# Fitting an antibody to a Bordetella DUF4376 protein

The target is a DUF4376 domain-containing protein from Bordetella, possibly just one domain of it. The site is a largely helical surface, and the binder is an antibody Fv.

Target sequence: MIYYAQSTGGFYDSAVHGTAIPPDAVQITAAERDRALDAQASGKTISGVDSNGNMVLSDPPAPTLDELKLAKAADMTAACLAAIDSGFDYDGHRFDSDLVSRTNIIGTATGVQAGIALPQGFTWRTSDNENVPMDGDGVIALGAALLQHVNQQYATSWQLKAQIEAATTPEDIAAISWPSTP

Starting design: VH: QVQLVESGGGVVRPGRSLRLSCAASGFTFSSYDMNWVRQAPGKGLEWVAYISSDGSTKYYRDSVKGRFTISRDDSKNTLYLQMNSLRTEDTAVYYCARMVGFLGLLLLSGGIFSVWGLGTTVTVSS VL: DIVMTQSPLSLSVTPGEPASISCRSSQSLENDLGLGLPDWYLQKPGHSPQLLIYLVDMQFSGVPDRFSGSGSGTEYTLKISRVEAEDVGVYYCMQSLEYPLTFGQGTKLEIK

Predicted structure:
Amino acid sequence: MIYYAQSTGGFYDSAVHGTAIPPDAVQITAAERDRALDAQASGKTISGVDSNGNMVLSDPPAPTLDELKLAKAADMTAACLAAIDSGFDYDGHRFDSDLVSRTNIIGTATGVQAGIALPQGFTWRTSDNENVPMDGDGVIALGAALLQHVNQQYATSWQLKAQIEAATTPEDIAAISWPSTP
Amino acid sequence: QVQLVESGGGVVRPGRSLRLSCAASGFTFSSYDMNWVRQAPGKGLEWVAYISSDGSTKYYRDSVKGRFTISRDDSKNTLYLQMNSLRTEDTAVYYCARMVGFLGLLLLSGGIFSVWGLGTTVTVSS
Amino acid sequence: DIVMTQSPLSLSVTPGEPASISCRSSQSLENDLGLGLPDWYLQKPGHSPQLLIYLVDMQFSGVPDRFSGSGSGTEYTLKISRVEAEDVGVYYCMQSLEYPLTFGQGTKLEIK
Repeated sequence: MIYYAQSTGGFYDSAVHGTAIPPDAVQITAAERDRALDAQASGKTISGVDSNGNMVLSDPPAPTLDELKLAKAADMTAACLAAIDSGFDYDGHRFDSDLVSRTNIIGTATGVQAGIALPQGFTWRTSDNENVPMDGDGVIALGAALLQHVNQQYATSWQLKAQIEAATTPEDIAAISWPSTP
Repeated sequence: QVQLVESGGGVVRPGRSLRLSCAASGFTFSSYDMNWVRQAPGKGLEWVAYISSDGSTKYYRDSVKGRFTISRDDSKNTLYLQMNSLRTEDTAVYYCARMVGFLGLLLLSGGIFSVWGLGTTVTVSS
Repeated sequence: DIVMTQSPLSLSVTPGEPASISCRSSQSLENDLGLGLPDWYLQKPGHSPQLLIYLVDMQFSGVPDRFSGSGSGTEYTLKISRVEAEDVGVYYCMQSLEYPLTFGQGTKLEIK
């Protein structure tokens, strides 16, 4: 005999569970058990059982506005980090801006400011593998361009997060997206 | 020939004041953030205070807030630490340190201490 | 405040052998650019501190190639590939992510 207990949300079989079946359990058919389990596998929620042994099913609750805001803000954070990593244009060239490149740019610029001399014939490699000659002032300017690129991405992220916070409907939240690159 | 030379240390009783000076030479002093770092006898390094290159931003460790004042005079290439209400736990060698920021005012904070002075000793005892 | 914890606090090394010093921080030292902000300083006996390594693994001017840094997050390491007599002193890690700036306790390196 098959049972459903509201108190536990579980299905029971008298041949298997014996005296472990909760006292509130309602006898159901195997067909109703199968119908409820199939519905649950397809995304429905089991809400309970009526006194006639019919399983009561419902749709899962929609996300709250706060849940939607949290998810969208996380999406904007991820898009910001991707934009930071995607490279930047400076002085007619494209430069890499992944973590290794950022470390090398900032570390070299900091070293120059602290008095480290660059090698004779020093060049910086662009994203398309061109070697651009640079002196110390050039590396410092490249570092400043990188930080401007990063600051622009964070400014965009903060603006979009302010729009998310101000949103009052799911539709307003859904409309917020990271700007497309031209 | 980049150099930092501290002066103004001495032996004083608790509750008294001292002013430390740090004379800078061989670099453009006004372009750099500056710090004071101290080391108690037989102890490790301890950051004390920071001043930005334009003098607009100052930070202090909690144990010296309200008692110590960092300042700079760019016309004299000199960093100062005014130490009021001295306590025995302020006994240390005081170093000035030139800081090179990770490209200034953008989203980065901090930097490196690229040049250190020789230190000046402050002893606070009864 | 970010606490910097060094280990070991003391180490005795045979000349020519490697040495390794760890620094653990109470929170990640990676900034918004993903850059790690530990620096390493050496204070030789009777001297002021001197910078060795910055931004995790960047060597400062005049620092021999036998010094190297590594790490990420909350765990950072200074390595000396072949210790020489001139390397004796106290090694400090420092974080510059936020104020107050904080140092580790120091690691005293001695020659056996």

Numbering is sequential along each chain. Antibody residues are marked heavy or light; all others belong to the target. Every structure and binding outcome here comes from computation, not measurement. Each design is built on and compared with the reference, the best so far, initially the starting design.

## Design 1

Problem: Heavy F102 rests on T110. Light L33 touches V150, and its backbone hydrogen-bonds to R102. What does heavy F102H + light L33K do?

Solution: Predicted binding is greatly reduced, and no reliable pose emerges. Making hydrophobic contact residues polar may be responsible.

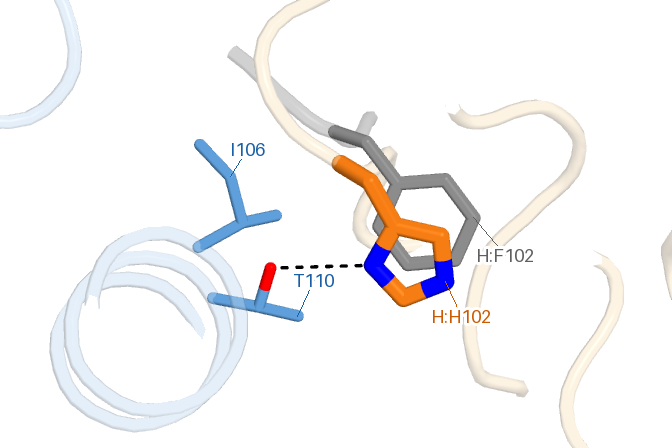
Heavy F102H beside I106 and T110, with the old side chain gray, the new one orange and target residues blue. Throughout, dashed lines are the polar contacts of just the one model drawn; the text goes by what most predictions agree on, which may be fewer bonds.

## Design 2

Problem: Heavy S114 grazes A114, and light L35 contacts R102, T103 and I106. Light Y54 covers G107 and T110, hydrogen-bonding to the G107 backbone. How does heavy S114Y + light L35I + light Y54L fare?

Solution: It is expected to reduce affinity sharply. No dependable pose shows why, though leucine cannot supply tyrosine's hydrogen bond.

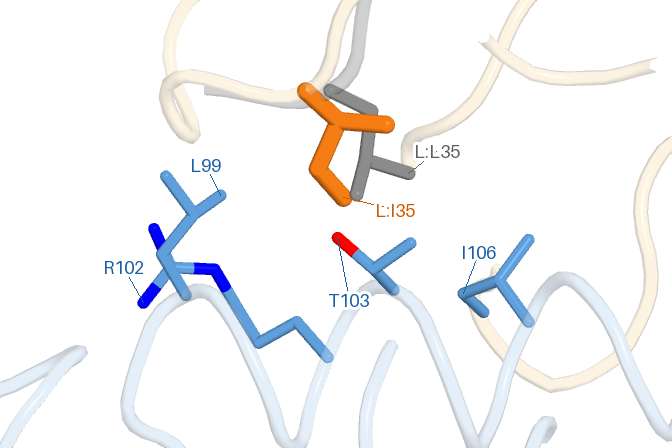
Light L35I on the reference pose, near L99, R102, T103 and I106.

## Design 3

Problem: Heavy F102 meets T110, while heavy S114 skims A114. What follows from heavy F102S + heavy S114I?

Solution: Predicted binding falls steeply, leaving the pose uncertain. Ring loss or crowding by isoleucine could each contribute.

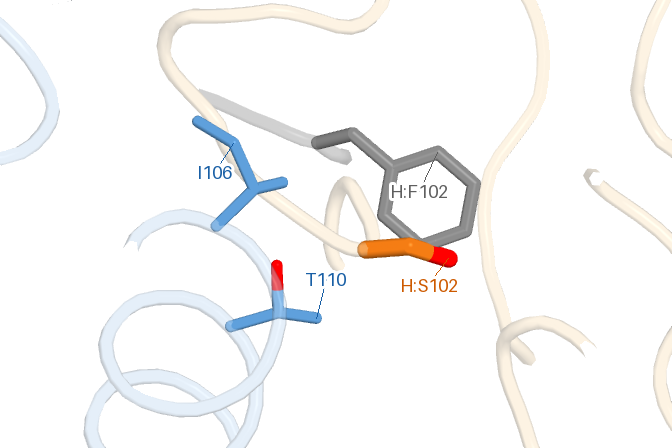
Heavy F102S on the reference pose, near I106 and T110.

## Design 4

Problem: Heavy G101 brushes T110 and Q113, light G34 brushes L99, and light F60 lies against A114 and I116. What about heavy G101F + light G34Y + light F60G?

Solution: A large affinity loss is expected, with no convincing pose. Rings may not fit where the glycines sit, and light G60 has no side chain for packing.

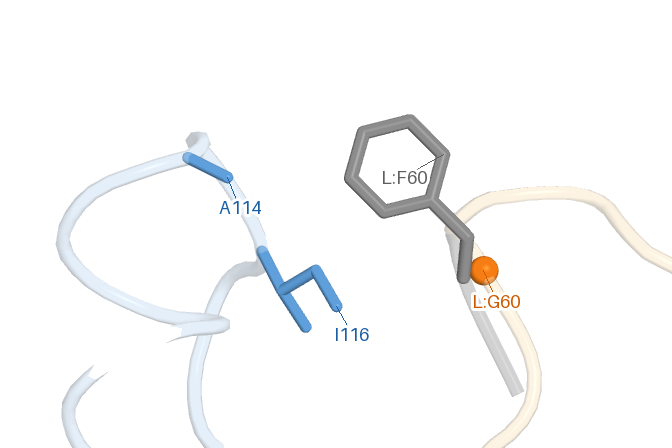
Light F60G on the reference pose, near A114 and I116.

## Design 5

Problem: Heavy L106 has no consistent partner; light L35 contacts R102, T103 and I106. How does heavy L106E + light L35Y compare?

Solution: Predicted binding is reduced. Heavy E106 hydrogen-bonds to N151, light Y35 adds L99 packing and a hydrogen bond to R102, and packing grows elsewhere. However, light D32 loses its backbone bond to Y154. The new polar bonds may not repay the cost of shedding water.

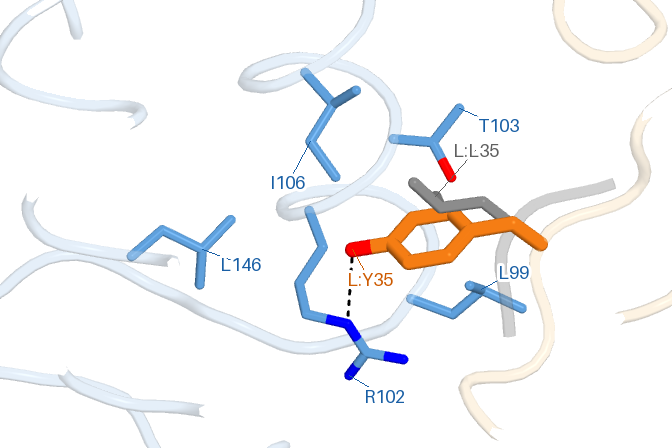
Light L35Y among L99, R102, T103 and I106.

## Design 6

Problem: Heavy V100 contacts Q113 and A114, heavy L103 meets A109 and G143, and light Y54 covers G107 and T110. What does heavy V100L + heavy L103A + light Y54Q do?

Solution: Expected affinity drops greatly, and the antibody cannot be placed reliably. Lost nonpolar packing is a plausible cause.

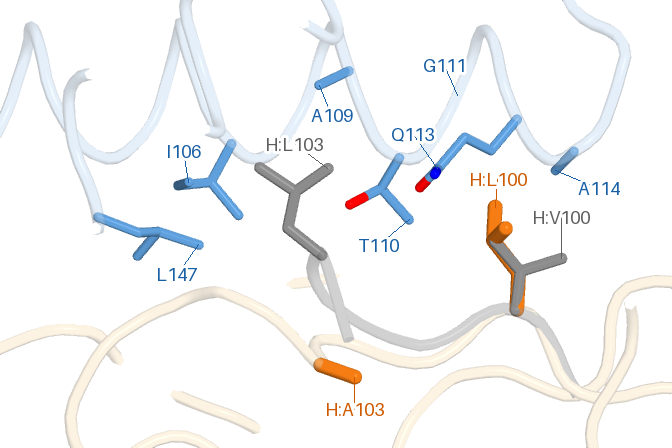
Heavy V100L + heavy L103A on the reference pose, near A109, Q113 and A114.

## Design 7

Problem: Heavy V100 sits against Q113 and A114, while heavy G101 grazes T110 and Q113. What happens with heavy V100A + heavy G101F?

Solution: Predicted binding is much reduced, with no trustworthy pose. A neighbouring ring apparently cannot replace valine's packing, and may itself crowd the loop.

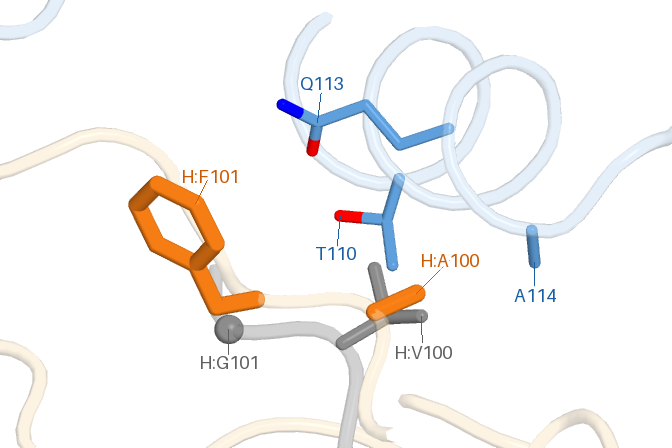
Heavy V100A + heavy G101F beside T110, Q113 and A114.

## Design 8

Problem: Heavy V100 touches Q113 and A114, heavy I112 touches T110, and light L55 touches I106. How does heavy V100F + heavy I112S + light L55I fare?

Solution: These changes are expected to reduce affinity severely. The pose is unresolved, so any of the reshaped contacts could be responsible.

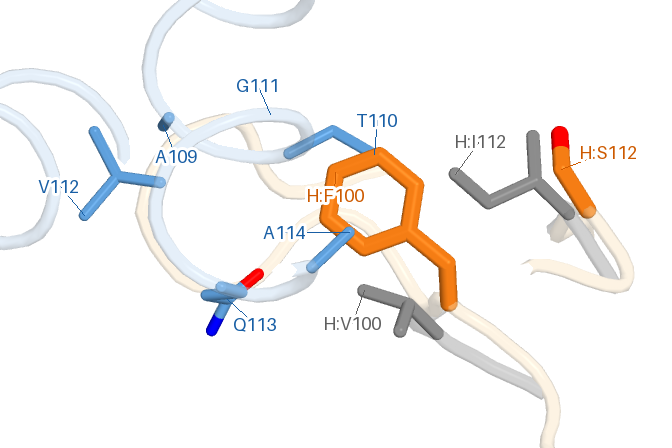
Heavy V100F + heavy I112S on the reference pose, near T110, Q113 and A114.

## Design 9

Problem: Heavy Y32 hydrogen-bonds to the Q113 backbone, and light D57 makes no lasting contact. What about heavy Y32F + light D57I?

Solution: Predicted binding is greatly improved, and this becomes the reference. Heavy F32 only grazes Q113, but light I57 and light M58 now press against T103. Replacing a charge with nonpolar packing probably helps, although neither change is tested alone.

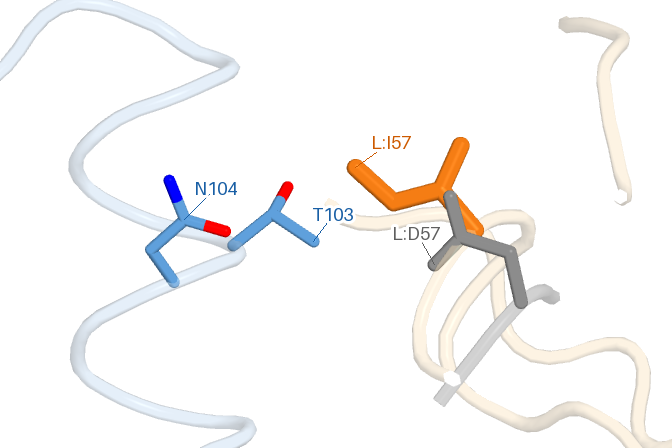
Light D57I beside T103 and N104.

## Design 10

Problem: Heavy G101 skims Q113, and heavy F102 rests on T110. What follows from heavy G101Q + heavy F102Y?

Solution: Predicted binding is essentially unchanged, so the reference stays. The contacts persist, suggesting that tyrosine's ring serves as phenylalanine's does while glutamine adds little.

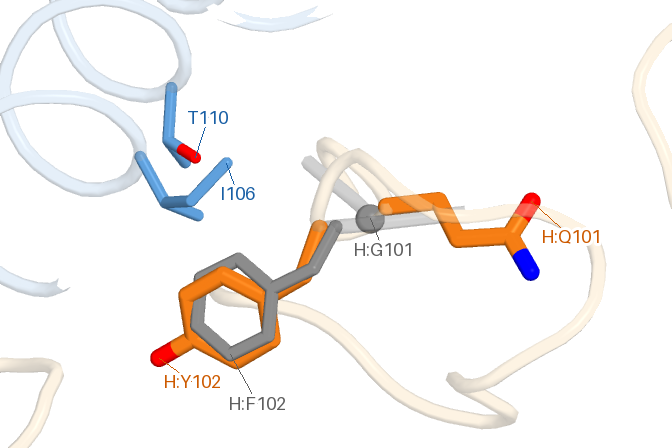
Heavy G101Q + heavy F102Y near I106 and T110.

## Design 11

Problem: Light D32 has a backbone hydrogen bond to Y154, and light G34 brushes L99 and R102. How does light D32A + light G34L compare?

Solution: The pair is expected to reduce affinity. The light A32 backbone bonds to R102 instead, and light L34 reaches I106. Losing the flexible glycine may rearrange this loop unfavorably.

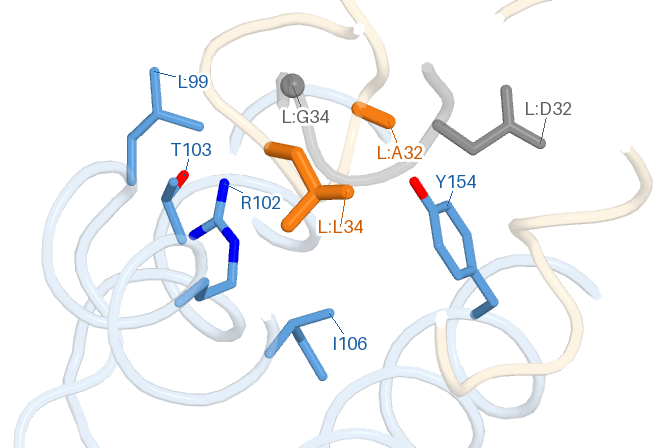
Light D32A + light G34L near R102, I106 and Y154, with the reference laid onto the new pose.

## Design 12

Problem: Heavy V100 contacts Q113 and A114; heavy G101 and heavy G104 lightly touch Q113 and L147, respectively. What does heavy V100L + heavy G101Y + heavy G104V do?

Solution: Predicted binding is sharply reduced, and no credible pose remains. Every change adds bulk, perhaps more than this loop accommodates.

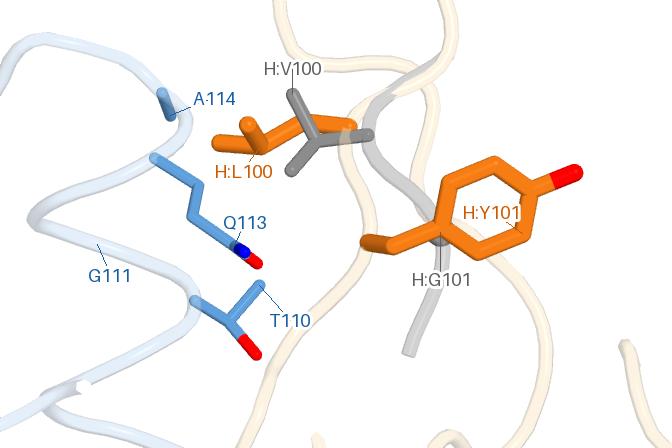
Heavy V100L + heavy G101Y on the reference pose, near T110, Q113 and A114.

## Design 13

Problem: Heavy L106 and heavy L107 lack stable target contacts, while the light D32 backbone bonds to Y154. What happens with heavy L106P + heavy L107E + light D32F?

Solution: This design is expected to enhance affinity and becomes the reference. Light F32 keeps the backbone bond and settles against L147, V150 and Y154, a hydrophobic patch that likely suits its ring. Heavy P106 and heavy E107 still lack steady partners but may contribute through loop shape, since heavy L103 gains a backbone hydrogen bond to Q113.

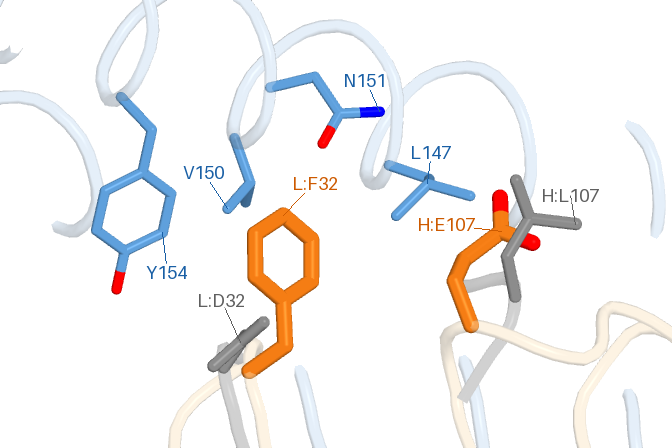
Light D32F + heavy L107E, with L147, V150, N151 and Y154.

## Design 14

Problem: Light F32 covers L147, V150 and Y154; light L33 touches V150 and bonds through its backbone to R102. How does light F32W + light L33K fare?

Solution: Predicted binding is greatly reduced. Light W32 retains only Y154, while light K33 lies along L147 and V150, hydrogen-bonding to N151 instead of R102. A charge probably suits this patch poorly, and the larger ring may also fit less well.

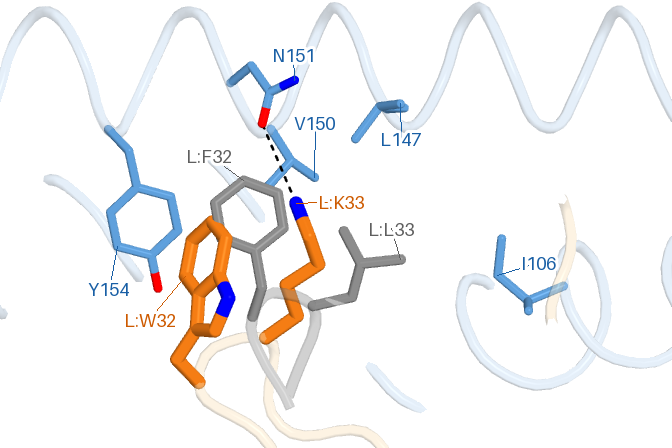
Light F32W + light L33K beside L147, V150, N151 and Y154.

## Design 15

Problem: Heavy D54 has no regular partner, heavy F102 now contacts I106 and T110, and heavy S114 grazes A114. What about heavy D54S + heavy F102L + heavy S114D?

Solution: Expected affinity falls steeply. The pose shifts, heavy L102 merely brushes I106, and light F60 leaves A114. Heavy S54 and heavy D114 make no persistent contact. The missing ring and the new charge are both suspects.

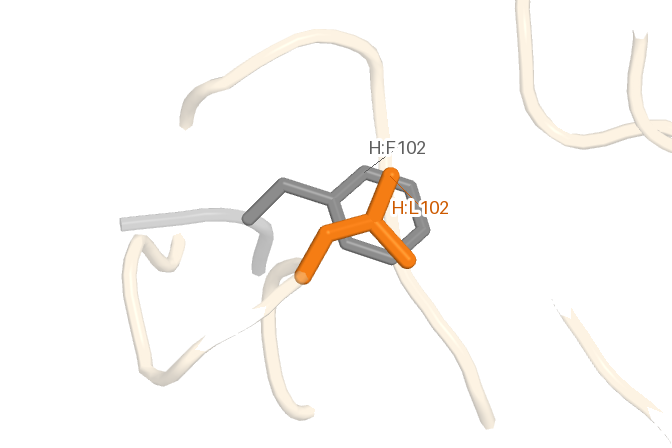
Heavy F102L, with the reference laid onto the new pose and no target residue close enough to draw.

## Design 16

Problem: Heavy G101 skims Q113, heavy F102 meets I106 and T110, and heavy S114 brushes A114. What follows from heavy G101Q + heavy F102Y + heavy S114D?

Solution: Predicted binding is reduced. The changed positions keep their contacts, but light F32 stops packing against Y154, and light F60 against A114. Because the first two changes are neutral together in design 10, aspartate is the likely cause, although the reference differs.

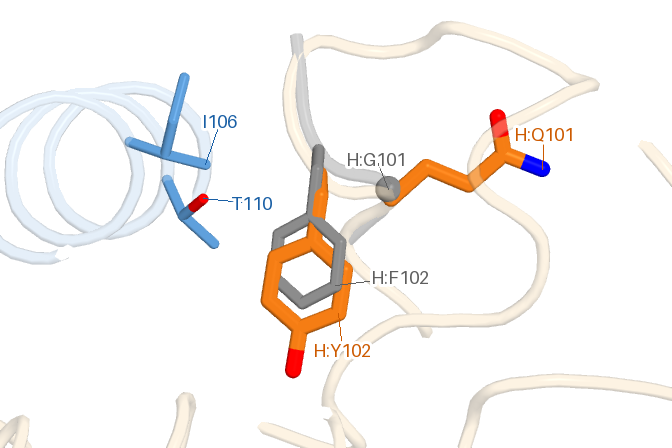
Heavy G101Q + heavy F102Y beside I106 and T110.

## What the target wants

Design 13 is best overall, with predicted binding greatly improved over the start. It carries heavy Y32F + heavy L106P + heavy L107E + light D32F + light D57I.

Final design: VH: QVQLVESGGGVVRPGRSLRLSCAASGFTFSSFDMNWVRQAPGKGLEWVAYISSDGSTKYYRDSVKGRFTISRDDSKNTLYLQMNSLRTEDTAVYYCARMVGFLGLPELSGGIFSVWGLGTTVTVSS VL: DIVMTQSPLSLSVTPGEPASISCRSSQSLENFLGLGLPDWYLQKPGHSPQLLIYLVIMQFSGVPDRFSGSGSGTEYTLKISRVEAEDVGVYYCMQSLEYPLTFGQGTKLEIK

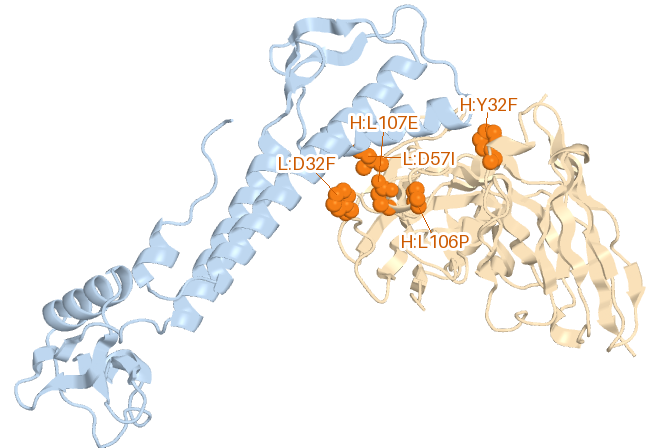
The final complex, with the target pale blue, the antibody pale orange and changed side chains as orange spheres.

The predictions favor nonpolar cover along the target's helices. Both improving designs, among their changes, replace a light-chain aspartate with a hydrophobic residue: light I57 against T103, and light F32 against L147, V150 and Y154.

At the centre, they favor an aromatic ring at heavy 102 over I106 and T110, and light Y54 bonded to the G107 backbone. Aliphatic side chains surround these: heavy V100 on Q113 and A114, heavy I112 on T110, light L33 on V150, and heavy L103, light L35 and light L55 on I106. Light F60 covers A114 and I116.

The cautions are tentative because changes always come in groups. The predictions disfavor rings at heavy 101, lysine at light 33, aspartate or bulk at heavy 114, resizing heavy V100, and replacing light G34 or light Y54.